# Reshaping a minibinder for a Rhizobium monooxygenase

The starting design is an 80-residue minibinder that rests a four-stranded sheet against a mostly helical face of its target, an antibiotic biosynthesis monooxygenase protein from Rhizobium.

Target: MHLIQLFIPAAPQATIDIGDIIATIQREMTERHGGVTAYLNSPAKGLWSNDEGTEEDTVIVIEVMVGSLDRAWWRQYRRELERLLGQDELLVRALPVETL

Starting binder: MSAAERRERLERAARAFARRMEEEGKDDGRFLSLSIEMSSSNPNVLLLWLASDSYSRVFKFTLLDDGSVEPELLMKIPRN

Predicted starting complex, target first:
């Protein structure tokens, strides 16, 4: 089992806004894997991260648990997201995990 | 134009587009599902999800000032 982390810029160079991008990701991950969690990495209140970043530095972290890691599919999904976000290299991590 | 009228125009355009895609998309296999969701932040935008045996596609539909609706392909992902 793997935890997938997508690091999405909050102010992307995209033809749609960030809210619709997140909804697109959430729907795809819910259909494929049964759920997704999104975190704002730059806080509105400044209590859970360093407030030295600007809006341009804000990152939304989307996490999804996958039973098996299809690396080819995830590389293609990352490329589609890069195109959608106007991002040259989108950070996507896969961490092996166990559920208890 | 009211929010309900905008939604209706966008939904109507998206569903008509999906019917044309199904009729023309022979290489995609069987179409499995269609889902429609209004943009949470732009009342003139609707998202359409089309899933077939082969691919998931996401389209953006924009209601323009002249009342026409413009489609744009946002993503095409294999379903494998």
């Amino acid at each position: 089992m793997h935890l997938i982390q997508l690091f999405i810029p909050a102010a992307p160079q995209a033809t749609i806004d960030i809210g619709d991008i997140i909804a697109t990701i959430q729907r795809e991950m819910t259909e494929r894997h049964g759920g997704v969690t999104a975190y704002l990495n730059s806080p509105a209140k400044g209590l859970w991260s360093n407030d030295e970043g600007t809006e341009e530095d804000t990152v939304i972290v989307i996490e999804v648990m996958v039973g098996s890691l299809d690396r080819a599919w995830w590389r293609q999904y990352r490329r589609e997201l890069e195109r959608l976000l106007g991002q040259d290299e989108l950070l996507v991590r896969a961490l092996p995990v166990e559920t208890l | 134009m009211s929010a309900a009228e905008r939604r209706e125009r966008l939904e109507r355009a998206a569903r008509a587009f999906a019917r044309r895609m199904e009729e023309e998309g022979k290489d995609d296999g069987r179409f499995l599902s269609l889902s429609i969701e209004m943009s949470s932040s732009n009342p003139n935008v609707l998202l359409l999800w089309l899933a077939s045996d082969s691919y998931s596609r996401v389209f953006k539909f924009t209601l323009l000032d002249d009342g026409s609706v413009e489609p744009e392909l946002l993503m095409k992902i294999p379903r494998n």

All structures and binding outcomes here are computed rather than measured.

The binder's first strand and the following loop make polar contacts with target Arg27, Asp20 and Asp17. Its middle strands cover target Thr24 and Ile16, while its fourth runs along the helix bearing target Trp73, Tyr77, Glu80 and Leu84. Each trial changes the parent sequence, meaning the best binder so far.

## Lys60 to Ala, Glu72 to Leu, Leu74 to Trp

Are these changes worth keeping? No, predicted binding worsens. In the parent sequence, Lys60 hydrogen-bonds to the backbone of target Thr15, Glu72 grazes that residue, and Leu74 nestles against target Ile16 and Leu84. The variant has no reliable placement, so no single change can be blamed.

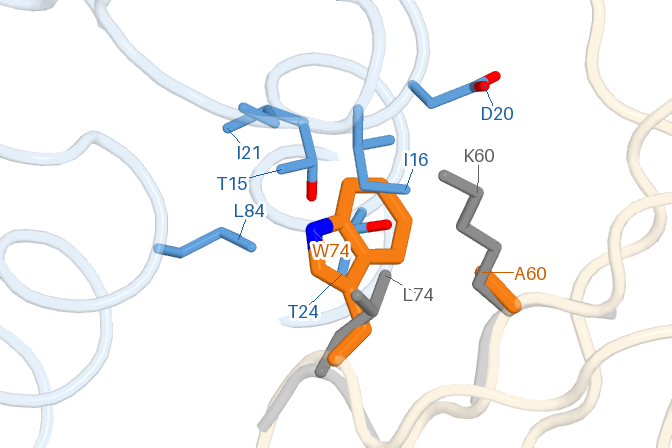
Leu74 to Trp and Lys60 to Ala near target Thr15, Ile16 and Leu84, with old side chains gray, new ones orange and target residues blue. The close-ups each come from a single predicted structure, whose polar contacts are dashed; the text counts only contacts that most of the models share.

## Ser56 to Thr

Is this change favourable or unfavourable? Favourable, by prediction, and it is carried forward. On the third strand, Ser56 brushes target Glu28 and Arg32, while threonine makes no lasting contact. Elsewhere, binder Ile77 shifts its packing from target Glu80 to Glu28, and binder Glu37 loses its salt bridge. Threonine suits β-strands, so the benefit may be indirect.

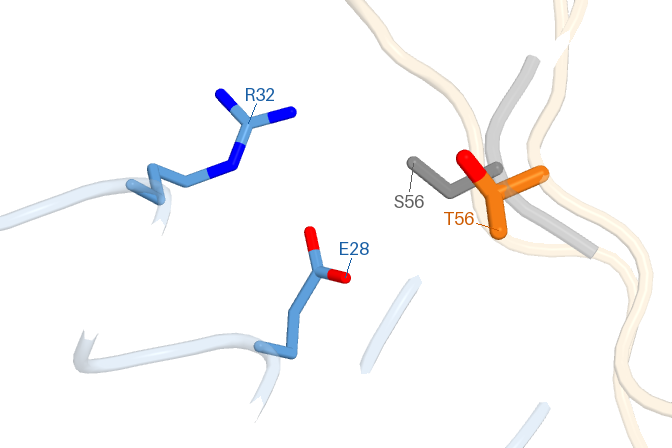
Ser56 to Thr near target Glu28 and Arg32.

## Leu47 to Tyr, Lys76 to Gln, Pro78 to Ala

Would this variant outcompete the parent sequence? No, it is expected to lose badly. Originally, Leu47 leans on target Asp20, the Lys76 backbone bonds to target Glu80, and Pro78 sits against target Trp73 and Gln76. With all three replaced, the binder's position is too uncertain to trace the cause.

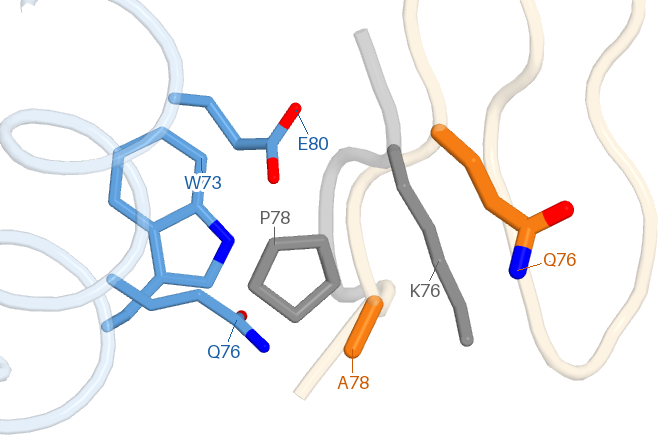
Pro78 to Ala and Lys76 to Gln beside target Trp73, Gln76 and Glu80.

## Asn42 to Asp, Leu64 to Asn, Ile77 to Tyr

Is this an improvement? No, predicted binding is on par, and the parent sequence stays. Positions 42 and 64 make no lasting target contact before or after. The new tyrosine keeps isoleucine's packing on target Glu28, Trp73 and Tyr77 and hydrogen-bonds to Glu28, but binder Lys60 and Pro78 lose some packing.

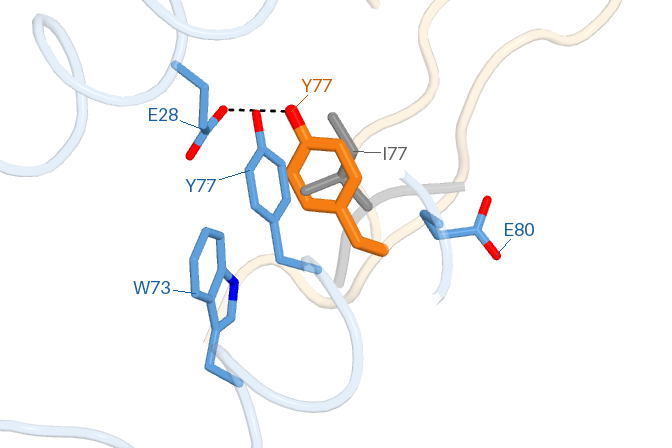
Ile77 to Tyr among target Glu28, Trp73, Tyr77 and Glu80.

## Trp49 to Gln

Keep it or toss it? Toss it, since modelled binding weakens. On the second strand, Trp49 covers target Thr24 and Arg27. Glutamine retains Arg27 and hydrogen-bonds to target Glu31, but lets go of Thr24. A slim polar side chain probably cannot replace the broad aromatic surface.

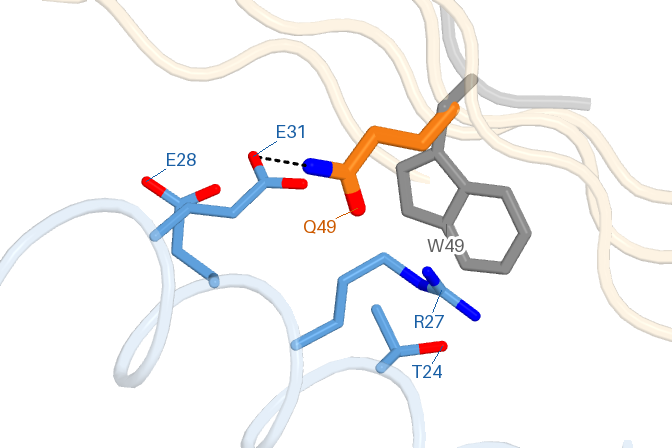
Trp49 to Gln facing target Thr24, Arg27, Glu28 and Glu31.

## Ser40 to His

Does this help or hinder binding? It is predicted to help, and joins the parent sequence. In its loop, Ser40 hydrogen-bonds to target Asp20 through both backbone and side chain. Histidine keeps the backbone bond and lays its ring against target Asp20 and Ala23. That added surface may explain the gain, even though binder Trp49 slips off target Thr24.

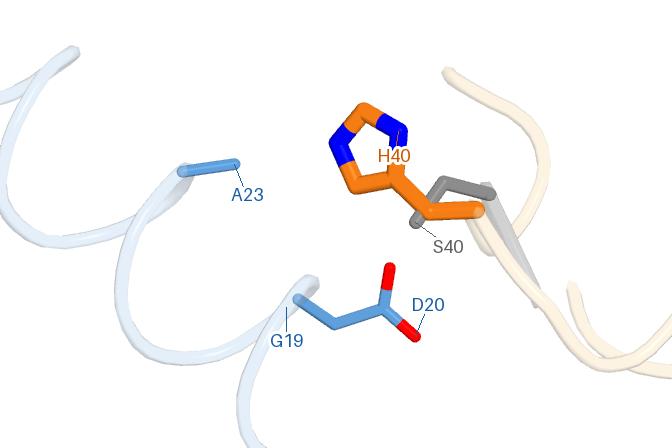
Ser40 to His beside target Gly19, Asp20 and Ala23.

## Glu72 to His, Ile77 to Arg, Asn80 to Glu

Could this variant beat the parent sequence? No, its predicted binding is far worse, with no dependable binding position. Before the changes, Glu72 skims target Thr15, Ile77 rests on target Glu28 and Tyr77, and Asn80 lightly touches target Arg32 and Trp73. Arginine may suit that aromatic patch poorly, but its effect is not isolated.

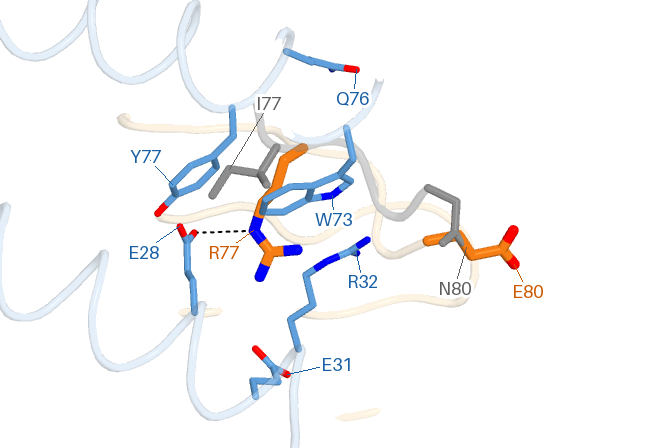
Ile77 to Arg and Asn80 to Glu near target Glu28, Arg32, Trp73 and Tyr77.

## Ile77 to Tyr

Does this change alone improve the design? No, computed binding is about level, so it is set aside. Tyrosine keeps isoleucine's contacts with target Glu28 and Tyr77, reaches target Trp73 and hydrogen-bonds to Glu28. Meanwhile, binder His40 leaves target Ala23. The site evidently has room for a ring without clearly rewarding it.

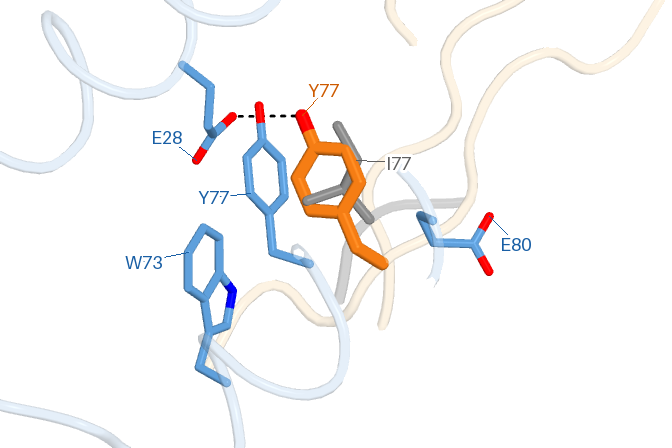
Ile77 to Tyr with target Glu28, Trp73, Tyr77 and Glu80.

## Glu23 to Ala

Should this one stay or go? Either would do, as predicted binding is unaffected, and the parent sequence stands. Position 23 lies in the binder's first helix, where neither side chain holds a target contact.

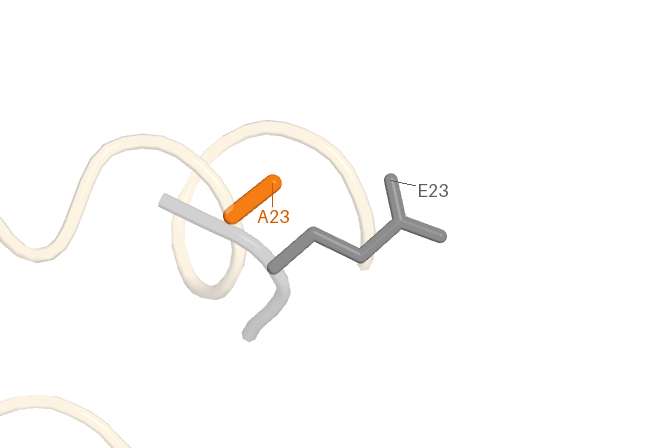
Glu23 to Ala, with no target residue close enough to draw.

## Arg79 to Gln

Is this favourable for binding? No, it is predicted to be unfavourable. In the binder's tail, both residues bond to target Arg32 through the backbone, so the contacts do not explain the decline. Arginine's positive charge may matter at longer range on this acidic target.

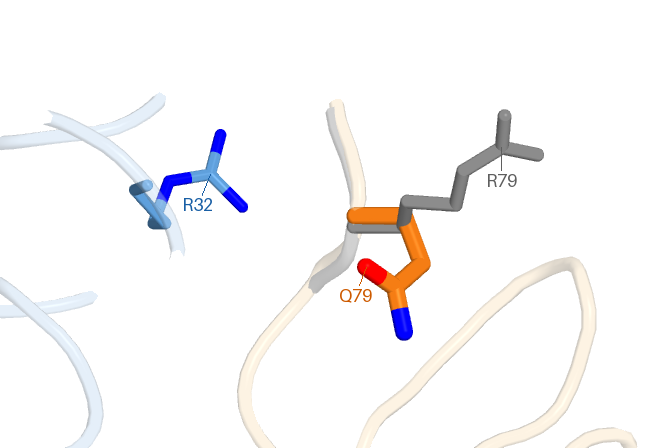
Arg79 to Gln next to target Arg32.

## His40 to Arg, Lys60 to Arg, Arg79 to Leu

Would this variant win against the parent sequence? No, it is expected to fall far behind. The original residues hold separate spots on the target: His40 at Asp20 and Ala23, Lys60 at Thr15 and Ile16, and Arg79 at Arg32. The variant cannot be placed with confidence, and each change's share is unknown.

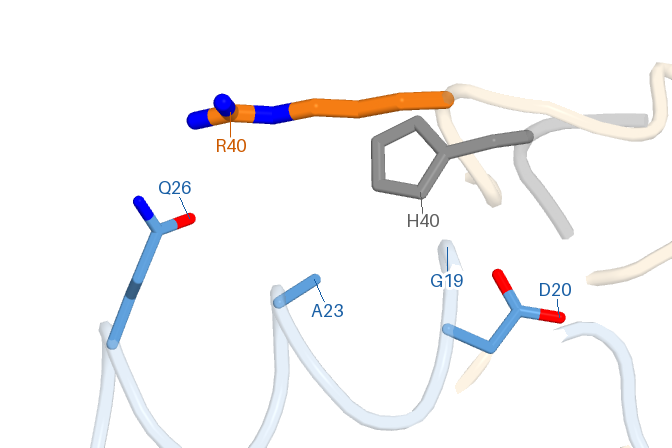
His40 to Arg near target Gly19, Asp20, Ala23 and Gln26.

## Lys76 to Asp

Is this a step forward? No, it is a large step backward in predicted binding. The fourth strand's backbone bond to target Glu80 survives, but a negative side chain now replaces a positive one beside that acid. Repulsion is a plausible cause, and aspartate also tends to suit strands poorly.

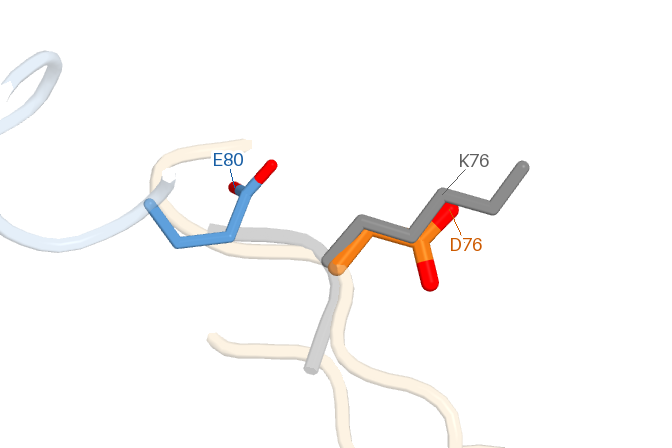
Lys76 to Asp beside target Glu80.

## Arg79 to Trp

Is this one to keep? No, modelled binding drops sharply. Tryptophan preserves the backbone bond to target Arg32 and even packs against it, so lost contacts are not the explanation. Like glutamine, it removes a positive charge, which may be the shared problem.

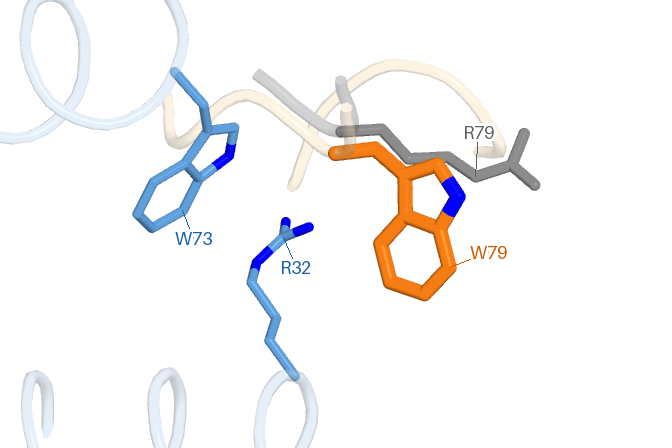
Arg79 to Trp near target Arg32 and Trp73.

## Lys60 to Arg

Is this favourable or unfavourable? Strongly unfavourable, according to the prediction. Arginine keeps the third strand's bond to the backbone of target Thr15 but loses lysine's packing on target Ile16. Binder His40 also loses its packing. With charge unchanged, side-chain shape seems to matter here.

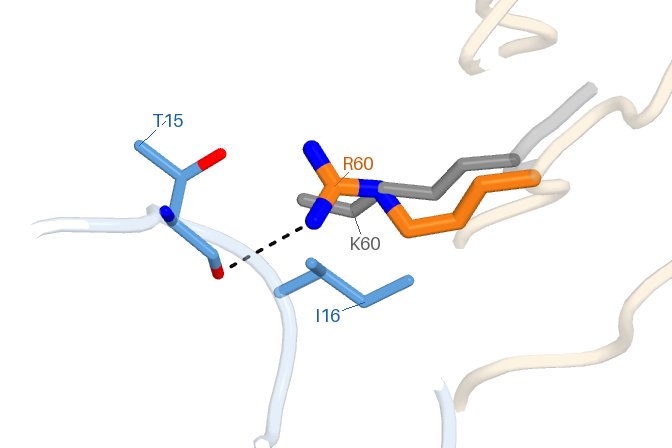
Lys60 to Arg beside target Thr15 and Ile16.

## Leu47 to Ile, Ala51 to Lys, Ile77 to Tyr

Would this variant outcompete the parent sequence? Yes, it is predicted to, and all three changes are carried forward. Position 47 trades packing on target Asp20 for a glancing touch on Thr24. Where Ala51 made no lasting contact, lysine forms salt bridges with target Glu28 and Glu31. The tyrosine again bonds to Glu28 and reaches target Trp73, while binder His40 loses its packing. Since tyrosine alone looks neutral, the salt bridges are a tempting explanation, though no trial isolates them.

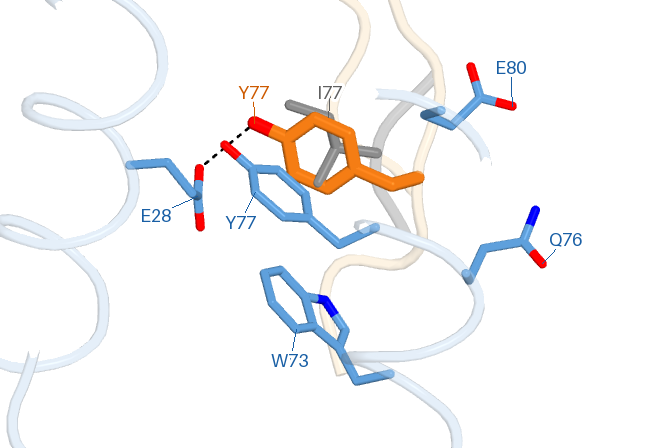
Ile77 to Tyr amid target Glu28, Trp73, Gln76, Tyr77 and Glu80.

## Glu23 to Ala

Does this improve on the new parent sequence? No, predicted binding is again on par, and the change is not adopted. Neither glutamate nor alanine engages the target from this helix.

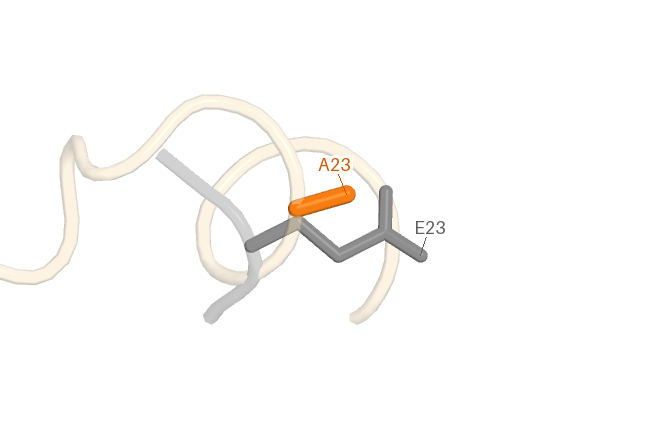
Glu23 to Ala, with no target residue within drawing range.

## What the target wants

The best design overall carries Ser40 to His, Leu47 to Ile, Ala51 to Lys, Ser56 to Thr and Ile77 to Tyr. Its modelled interface is confident, and its predicted binding is far better than the starting design's.

Final binder: MSAAERRERLERAARAFARRMEEEGKDDGRFLSLSIEMSHSNPNVLILWLKSDSYTRVFKFTLLDDGSVEPELLMKYPRN

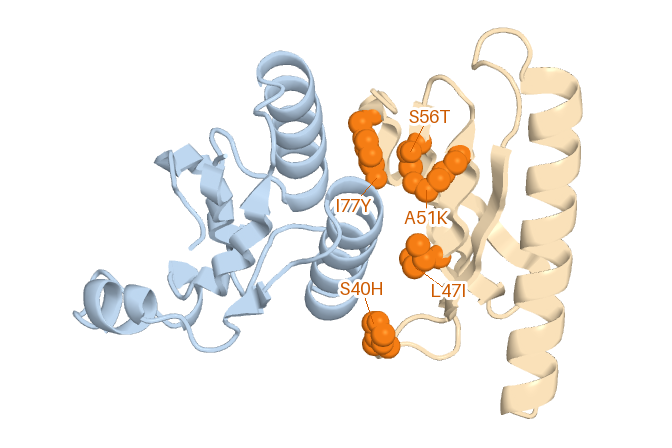
The final complex, with the target pale blue, the binder pale orange and side chains that differ from the start as orange spheres.

The predictions favor a hydrophobic core of contacts: binder Trp49 and Val58 over target Thr24, and binder Leu74, Met75 and isoleucine or tyrosine at 77 against the patch containing target Trp73, Tyr77 and Leu84. Around these, binder Ser35 and Glu37 meet target Arg27, while binder Ser39, His40 and Ser41 meet target Asp20 and Asp17. Threonine is preferred to serine at binder position 56.

They also favor positive side chains on the binder: lysine at 60 and 76, arginine at 79, and probably lysine at 51, facing target Glu28 and Glu31. The changes to avoid are glutamine at 49, arginine at 60, an acid at 76, and glutamine or tryptophan at 79, even where hydrogen bonds are kept or gained.